# Design review: a minibinder for a bacterial DUF6980 domain-containing protein

This site on a bacterial DUF6980 domain-containing protein posed a problem of mixed chemistry. Aromatic side chains, which favor burial, lay among acidic ones, which favor water or a countercharge, while a glycine-containing loop offered mostly backbone and polar groups.

Target sequence: MHCCDAMDRHANVTCEDHEDPFDCPDALVQFSARFQEYGLIIHDGGRSSSIIDFCPWCGRRLPESQRDRWFDELERRGIDPWEDELPPEFEDDRWLKSDSAEPH

Starting binder, 92 residues: QRWRLRVIKKIKKVYKEAEKIINGEYKGKEEEEREKLLKKVMKFAELFRVEDIEYAIALEKLMMEIEAEKDKKKQIELMKAYLKLLYEALSQ

The two are predicted to dock like this:
């Protein structure tokens, strides 16, 4: 799924209490399924992270962010994410699976 | 990056909404409008990630202050500060 086994393990780290990775002291990476983005976690008591473009273990360039497409797709549907209720599939990577080159 | 321009435009709109509440333009609906404003400000934190690490840390600290603030007027001023800082971060 991710670029290498090391990234796969780090991006899928879970803590005993099932809190998100920002609450887990051992977590190093947060993966955003919604935007397909990777961040190094800054454990400052909040949710700060630093975006990375290359895997720190295998050195490969990570896939491009899907953030522009996410906003473009919502705009195409006439949905304002600040004003409107977001469709459930846009909360994670499901919006990518329903997207096709030619809607019919 | 087209999304940055869209976010900047939305920041300005939401900032003006905050000023309208402070200026009393939502007579009789101030609490309802403050709650809507808070949801919109939190949406920026959910949907946007700032690349500059110092801005990212400062924005997160402001969000934590906003969430903890009990004085309604002060909370709106903190939300304006968040929006202003986010605008600065995106204008780099």
């Amino acid at each position: 799924m991710h670029c290498c086994d090391a990234m796969d393990r780090h991006a899928n780290v879970t803590c005993e209490d099932h809190e998100d990775p920002f609450d887990c002291p051992d977590a190093l990476v947060q993966f955003s399924a919604r935007f397909q983005e990777y961040g190094l976690i800054i454990h400052d008591g909040g949710r700060s992270s630093s975006i990375i473009d290359f895997c720190p273990w295998c050195g490969r360039r990570l896939p491009e962010s899907q953030r522009d497409r996410w906003f473009d797709e919502l705009e195409r549907r006439g949905i304002d994410p600040w004003e409107d209720e977001l469709p459930p599939e846009f909360e994670d990577d499901r919006w990518l699976k329903s997207d096709s080159a030619e809607p019919h | 990056q087209r999304w940055r321009l869209r976010v900047i435009k939305k920041i300005k709109k939401v900032y003006k909404e905050a000023e309208k509440i402070i200026n009393g333009e939502y007579k009789g609906k101030e609490e309802e409008e403050r709650e809507k404003l808070l949801k919109k400000v939190m949406k920026f934190a959910e949907l946007f990630r700032v690349e500059d690490i110092e801005y990212a840390i400062a924005l997160e600290k402001l969000m934590m202050e906003i969430e903890a603030e009990k004085d309604k007027k002060k909370q709106i001023e903190l939300m304006k500060a968040y929006l202003k800082l986010l605008y600065e971060a995106l204008s780099q």

All structures and outcomes were computed rather than measured, with each substitution's effect inferred from the predicted interface.

In the starting model, binder helices 1 and 2 met the target's aromatic and acidic residues between Arg67 and Glu83, and helix 3 lay along the target's loop from Ile42 to Ser48. Each round was compared with the reference, meaning the best design up to that point. Substitutions always refer to the binder.

## Round 1: Leu47Lys

Leu47Lys was predicted to be unfavorable for binding. On helix 2, the leucine had nestled against the target's Arg34, Trp70, Phe71 and Pro81. Lysine kept the Trp70 contact and a backbone hydrogen bond to target Arg67, but lost the other packing and brought a positive charge close to Arg34. Both changes probably counted against it.

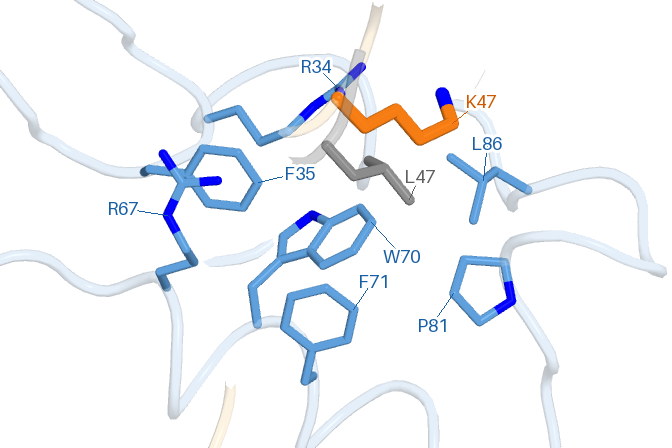
Leu47Lys, with the old side chain in gray, the new one in orange and target residues, including Arg34, Trp70 and Phe71, in blue. Throughout, dashed lines are the polar contacts of just the one model drawn; some don't hold up in repeat predictions, and the text doesn't count them.

## Round 2: Met64Tyr

With Met64Tyr, predicted affinity was preserved. The methionine on helix 3 had only grazed target Gly45 and Gly46, and tyrosine found no lasting contact, so little seemed to be at stake. Methionine stayed.

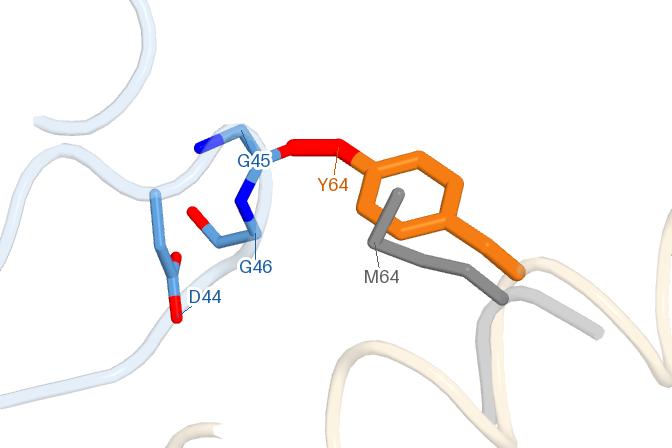
Met64Tyr beside target Asp44, Gly45 and Gly46.

## Round 3: Glu60Gln

The Glu60Gln variant performed like the reference in the prediction. On helix 3, glutamate had rested against target Gly46 and Arg47 and hydrogen-bonded to the latter's backbone. Glutamine lay against target Asp44 and Gly46 instead. Removing the charge at the same side-chain length offered no net advantage and was not adopted.

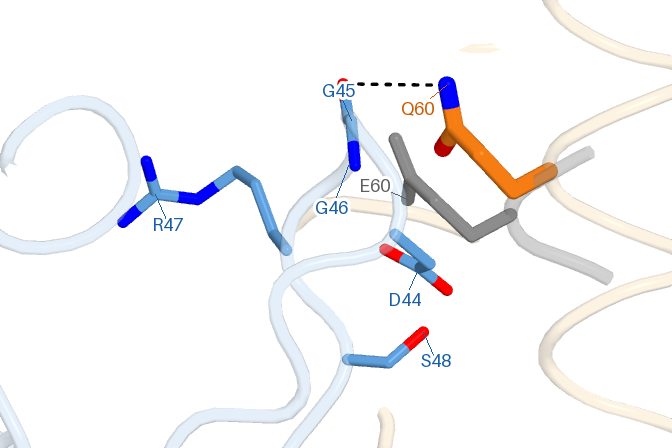
Glu60Gln with the target loop from Asp44 to Ser48.

## Round 4: Arg6Ala and Leu47Met

Together, Arg6Ala and Leu47Met had an unfavorable effect on computed binding. On helix 1, alanine gave up the arginine's salt bridges to target Asp72 and Glu75 and put nothing in their place. Methionine touched target Trp70, Pro81 and Trp82 but lacked the leucine's contacts with Arg34 and Phe71. Either substitution could have been responsible, and neither was kept.

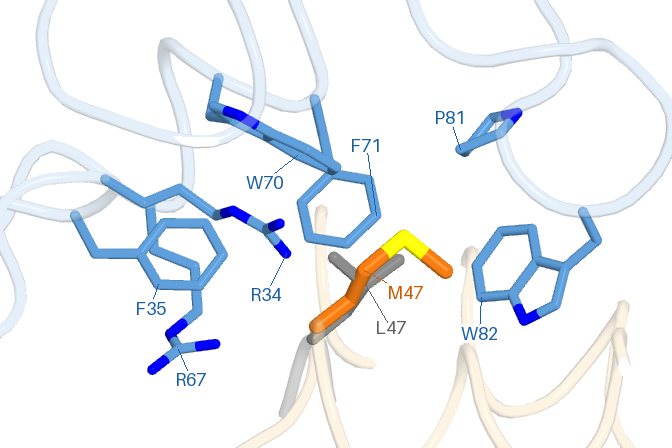
Leu47Met among target Trp70, Phe71, Pro81 and Trp82.

## Round 5: Arg6Ile

Where Arg6Ile was made, predicted affinity climbed. Isoleucine also surrendered the salt bridges to target Asp72 and Glu75, but it settled against target Phe71 and Trp82, and the binder's neighboring Val7 gained contact with that tryptophan. Covering aromatic surface was plausibly worth more than the ion pairs, which must compete with water. This variant became the reference.

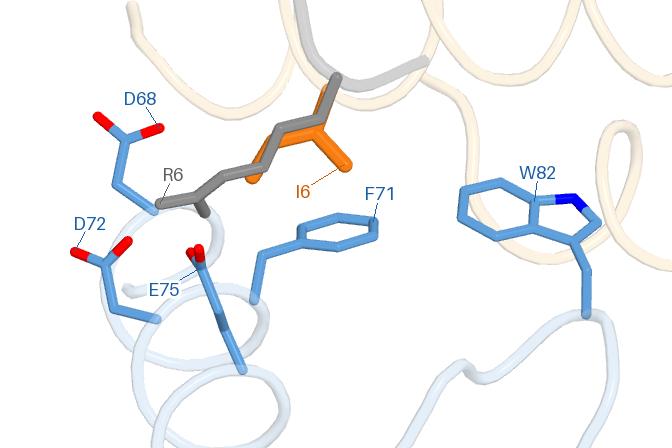
Arg6Ile with target Phe71, Asp72, Glu75 and Trp82.

## Round 6: Lys43Thr

The binder carrying Lys43Thr was predicted to match the reference. The helix 2 lysine had leaned on target Pro81 and Trp82, whereas threonine reached only Trp82. The proline contact appeared dispensable at this position, but with nothing gained, lysine remained.

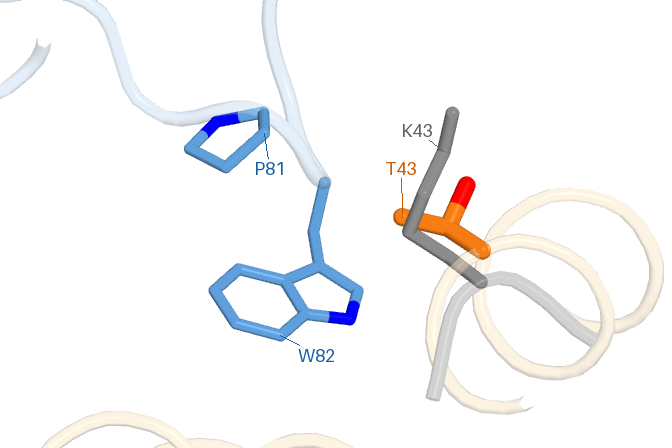
Lys43Thr beside target Pro81 and Trp82.

## Round 7: Leu47Lys with Ile6 present

Leu47Lys, now in the Ile6 background, was strongly unfavorable for predicted binding. Leucine had contacted the target's Trp70, Phe71, Pro81 and Trp82. The lysine variant could not be placed reliably on the target, so its contacts could not be read. As in round 1, the result suggested that this nonpolar patch tolerated a positive charge poorly.

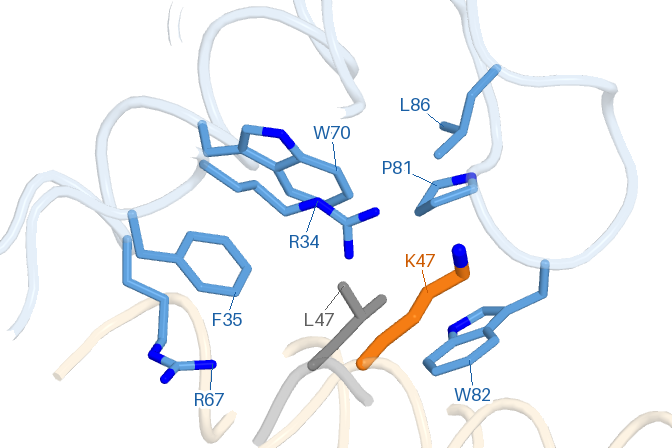
Leu47Lys with target Arg34, Trp70, Pro81 and Trp82.

## Round 8: Glu60Asp

With Glu60Asp, modelled affinity rose sharply. Aspartate, shorter by one methylene, exchanged the hydrogen bond to the backbone of target Arg47 for one to target Ser48, and fitted against Asp44 as well as Gly46 in the same loop. Binder Arg49 also gained contact with target Arg67, and binder Met64 with target Gly45.

Since the longer glutamine had changed little, a short side chain may have let helix 3 seat more snugly. Any such benefit apparently outweighed having the like charge of target Asp44 nearby. Asp60 joined Ile6 in the reference.

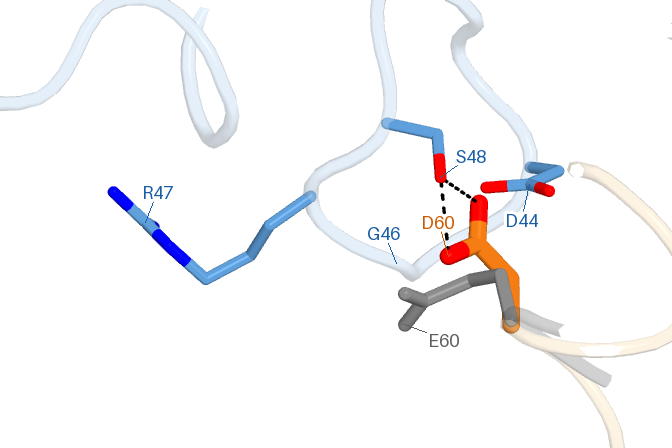
Glu60Asp with target Asp44, Gly46, Arg47 and Ser48.

## Round 9: Gln1Ser

Gln1Ser left the binder level with the reference in the prediction. Both residues merely brushed target Asp68 from the binder's N-terminus, consistent with a peripheral role. Glutamine was retained.

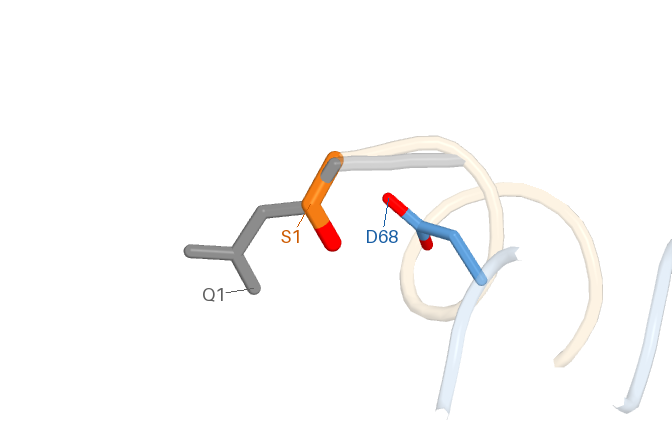
Gln1Ser near target Asp68.

## Round 10: Ala56Met

The computed effect of Ala56Met on binding was neutral. Alanine on helix 3 had scarcely reached the target's loop, while methionine made steady contact with target Ile42 and Ser48. The contacts did not explain why this added packing brought no benefit, and the reference stood.

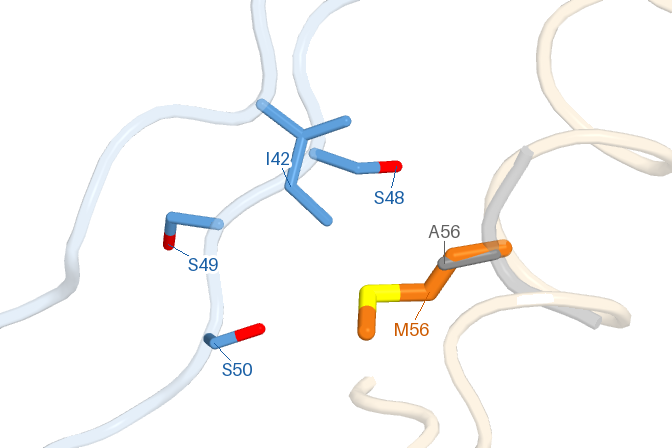
Ala56Met with target Ile42, Ser48, Ser49 and Ser50.

## Round 11: Phe48Tyr

Predicted affinity held steady with Phe48Tyr. In the loop between binder helices 2 and 3, phenylalanine had made only glancing contact with target Arg67, and tyrosine added an equally faint touch on target Ser48. Binder Val7 gained contact with target Phe71 without evident reward, and the substitution was set aside.

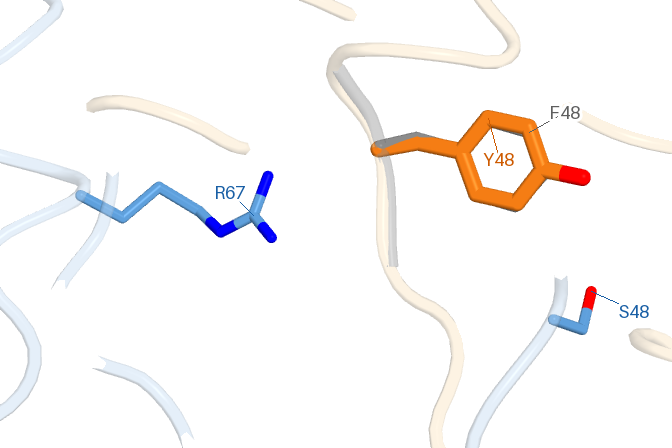
Phe48Tyr near target Ser48 and Arg67.

## Round 12: Phe48Ser and Arg49His

With Phe48Ser and Arg49His together, the binder was predicted to outperform the reference. Serine, like phenylalanine, only skimmed target Arg67. Next to it in the loop, histidine kept the arginine's contact with target Ile51, lost its packing against target Glu37 and Arg67 along with the Glu37 salt bridge, and removed a like charge from beside Arg67. Binder Val7 again reached target Phe71.

Relief of repulsion was a plausible explanation, but neither substitution was tested alone, so the gain belonged to the pair. Both were carried forward.

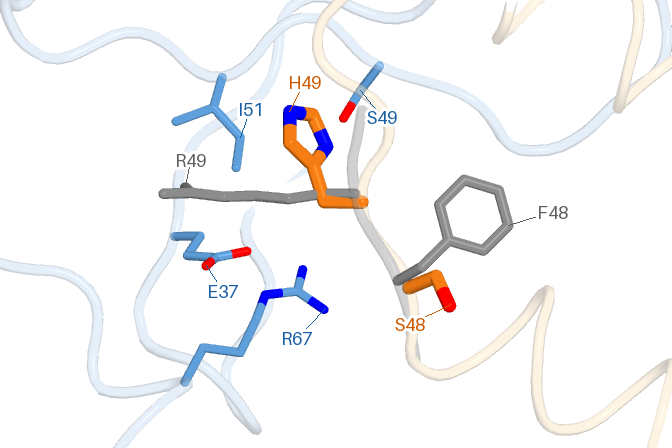
Phe48Ser and Arg49His with target Glu37, Ser49, Ile51 and Arg67.

## Round 13: Arg2Met and Trp3Gln

Arg2Met with Trp3Gln was unfavorable for modelled binding. At the start of helix 1, methionine lost the arginine's salt bridges to target Asp72 and Glu75. Glutamine still touched target Phe71 but lacked the tryptophan's contact with target Arg67, and both positions lost backbone hydrogen bonds to target Asp68.

The losses spread along the helix: binder Ile6 came away from target Phe71 and Trp82, and binder Val7 from Phe71. The original pair may have held this helix in place, although their separate shares were unresolved. Both original residues stayed.

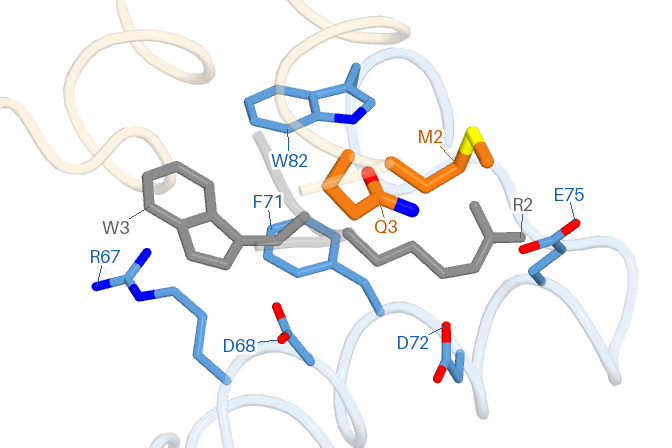
Arg2Met and Trp3Gln with target Arg67, Asp68, Phe71, Asp72 and Glu75.

## Round 14: His49Gln

Where His49Gln was made, expected affinity was maintained. Glutamine kept the contact with target Ile51 and added a hydrogen bond to the backbone of target Ser49. The histidine ring thus seemed inessential, which fitted the idea that a largely uncharged residue suited this position. His49 remained in the reference.

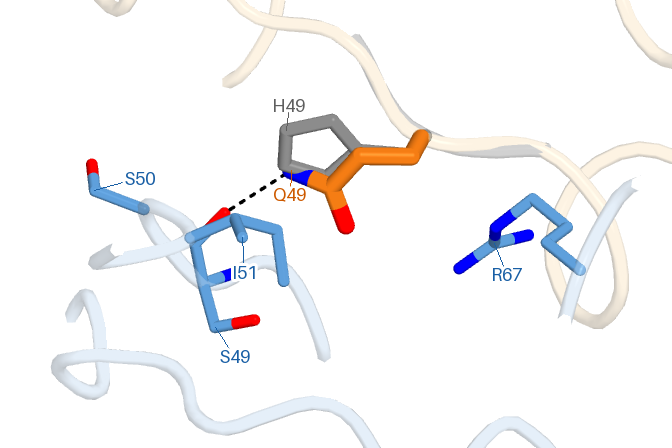
His49Gln with target Ser49, Ser50, Ile51 and Arg67.

## Round 15: Val7Ile

The Val7Ile variant was computed to be on a par with the reference. Both side chains touched target Phe71 and Trp82 from helix 1, but with the larger one, binder Ile6 lost its Trp82 contact. The extra bulk may simply have redistributed the packing, and valine was kept.

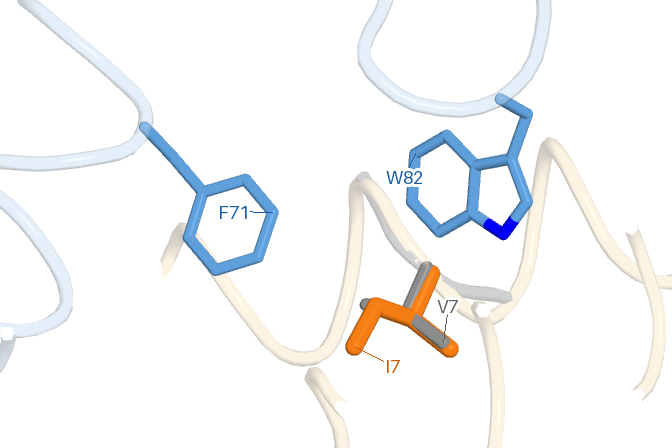
Val7Ile against target Phe71 and Trp82.

## Round 16: Ile57Tyr and Asp60Ser

Ile57Tyr and Asp60Ser were jointly neutral for predicted binding. On helix 3, tyrosine rested on target Asp44, which isoleucine had hardly reached. Serine stayed against target Gly46, removed the like charge near Asp44 and hydrogen-bonded to the backbone of target Arg47 in place of target Ser48.

Among other shifts, binder Glu51 gained hydrogen bonds to target Ser50 and Ile51, while binder Arg2 lost its salt bridge to target Glu75 and binder Met64 left target Gly45. Gains and losses may have cancelled, and the pair was not adopted.

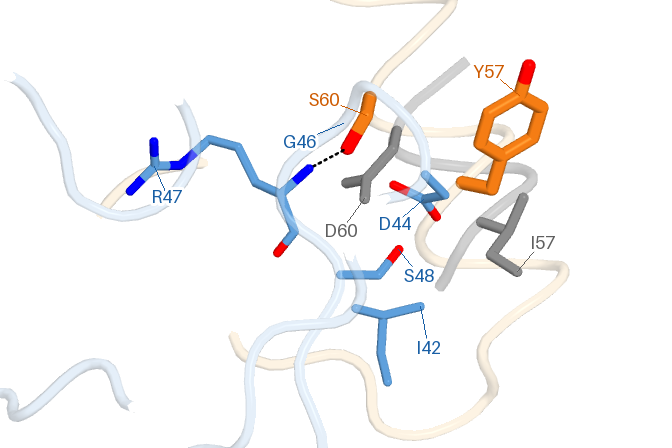
Ile57Tyr and Asp60Ser with target Ile42, Asp44, Gly46, Arg47 and Ser48.

## The resulting design and what the predictions favored

The best design was the reference from round 12, carrying Arg6Ile, Phe48Ser, Arg49His and Glu60Asp. It ranked far above the start in predicted binding, and its interface was modelled with confidence.

Final sequence: QRWRLIVIKKIKKVYKEAEKIINGEYKGKEEEEREKLLKKVMKFAELSHVEDIEYAIALDKLMMEIEAEKDKKKQIELMKAYLKLLYEALSQ

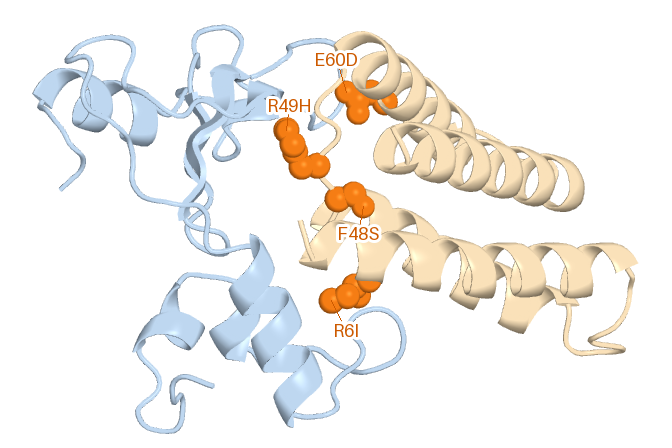
The whole final complex, with the target in pale blue, the binder in pale orange and side chains that differ from the start as orange spheres.

The predictions favored nonpolar cover for the target's Trp70, Phe71, Pro81 and Trp82, supplied by binder Trp3, Ile6, Val7, Phe44 and Leu47. Complementary charges lined this patch: binder Arg2 paired with target Asp72 and Glu75, binder Lys10 and Lys40 with target Glu83, and binder Glu46 with target Arg34. Those pairings and Phe44 were never tested individually.

Along the target's Ile42 to Ser48 loop, the predictions favored a short polar side chain at binder position 60. Aspartate gave a large gain, and serine matched it when accompanied by Tyr57. With serine at binder position 48, either histidine or glutamine suited position 49, against target Ile51. The single substitutions tried at binder positions 1, 43, 56 and 64 made little difference.

The predictions argued most clearly against lysine at binder position 47, and also against combining Arg6Ala with Leu47Met or Arg2Met with Trp3Gln. Wherever their contacts could be read, these variants had all given up some contact with the target's aromatic patch.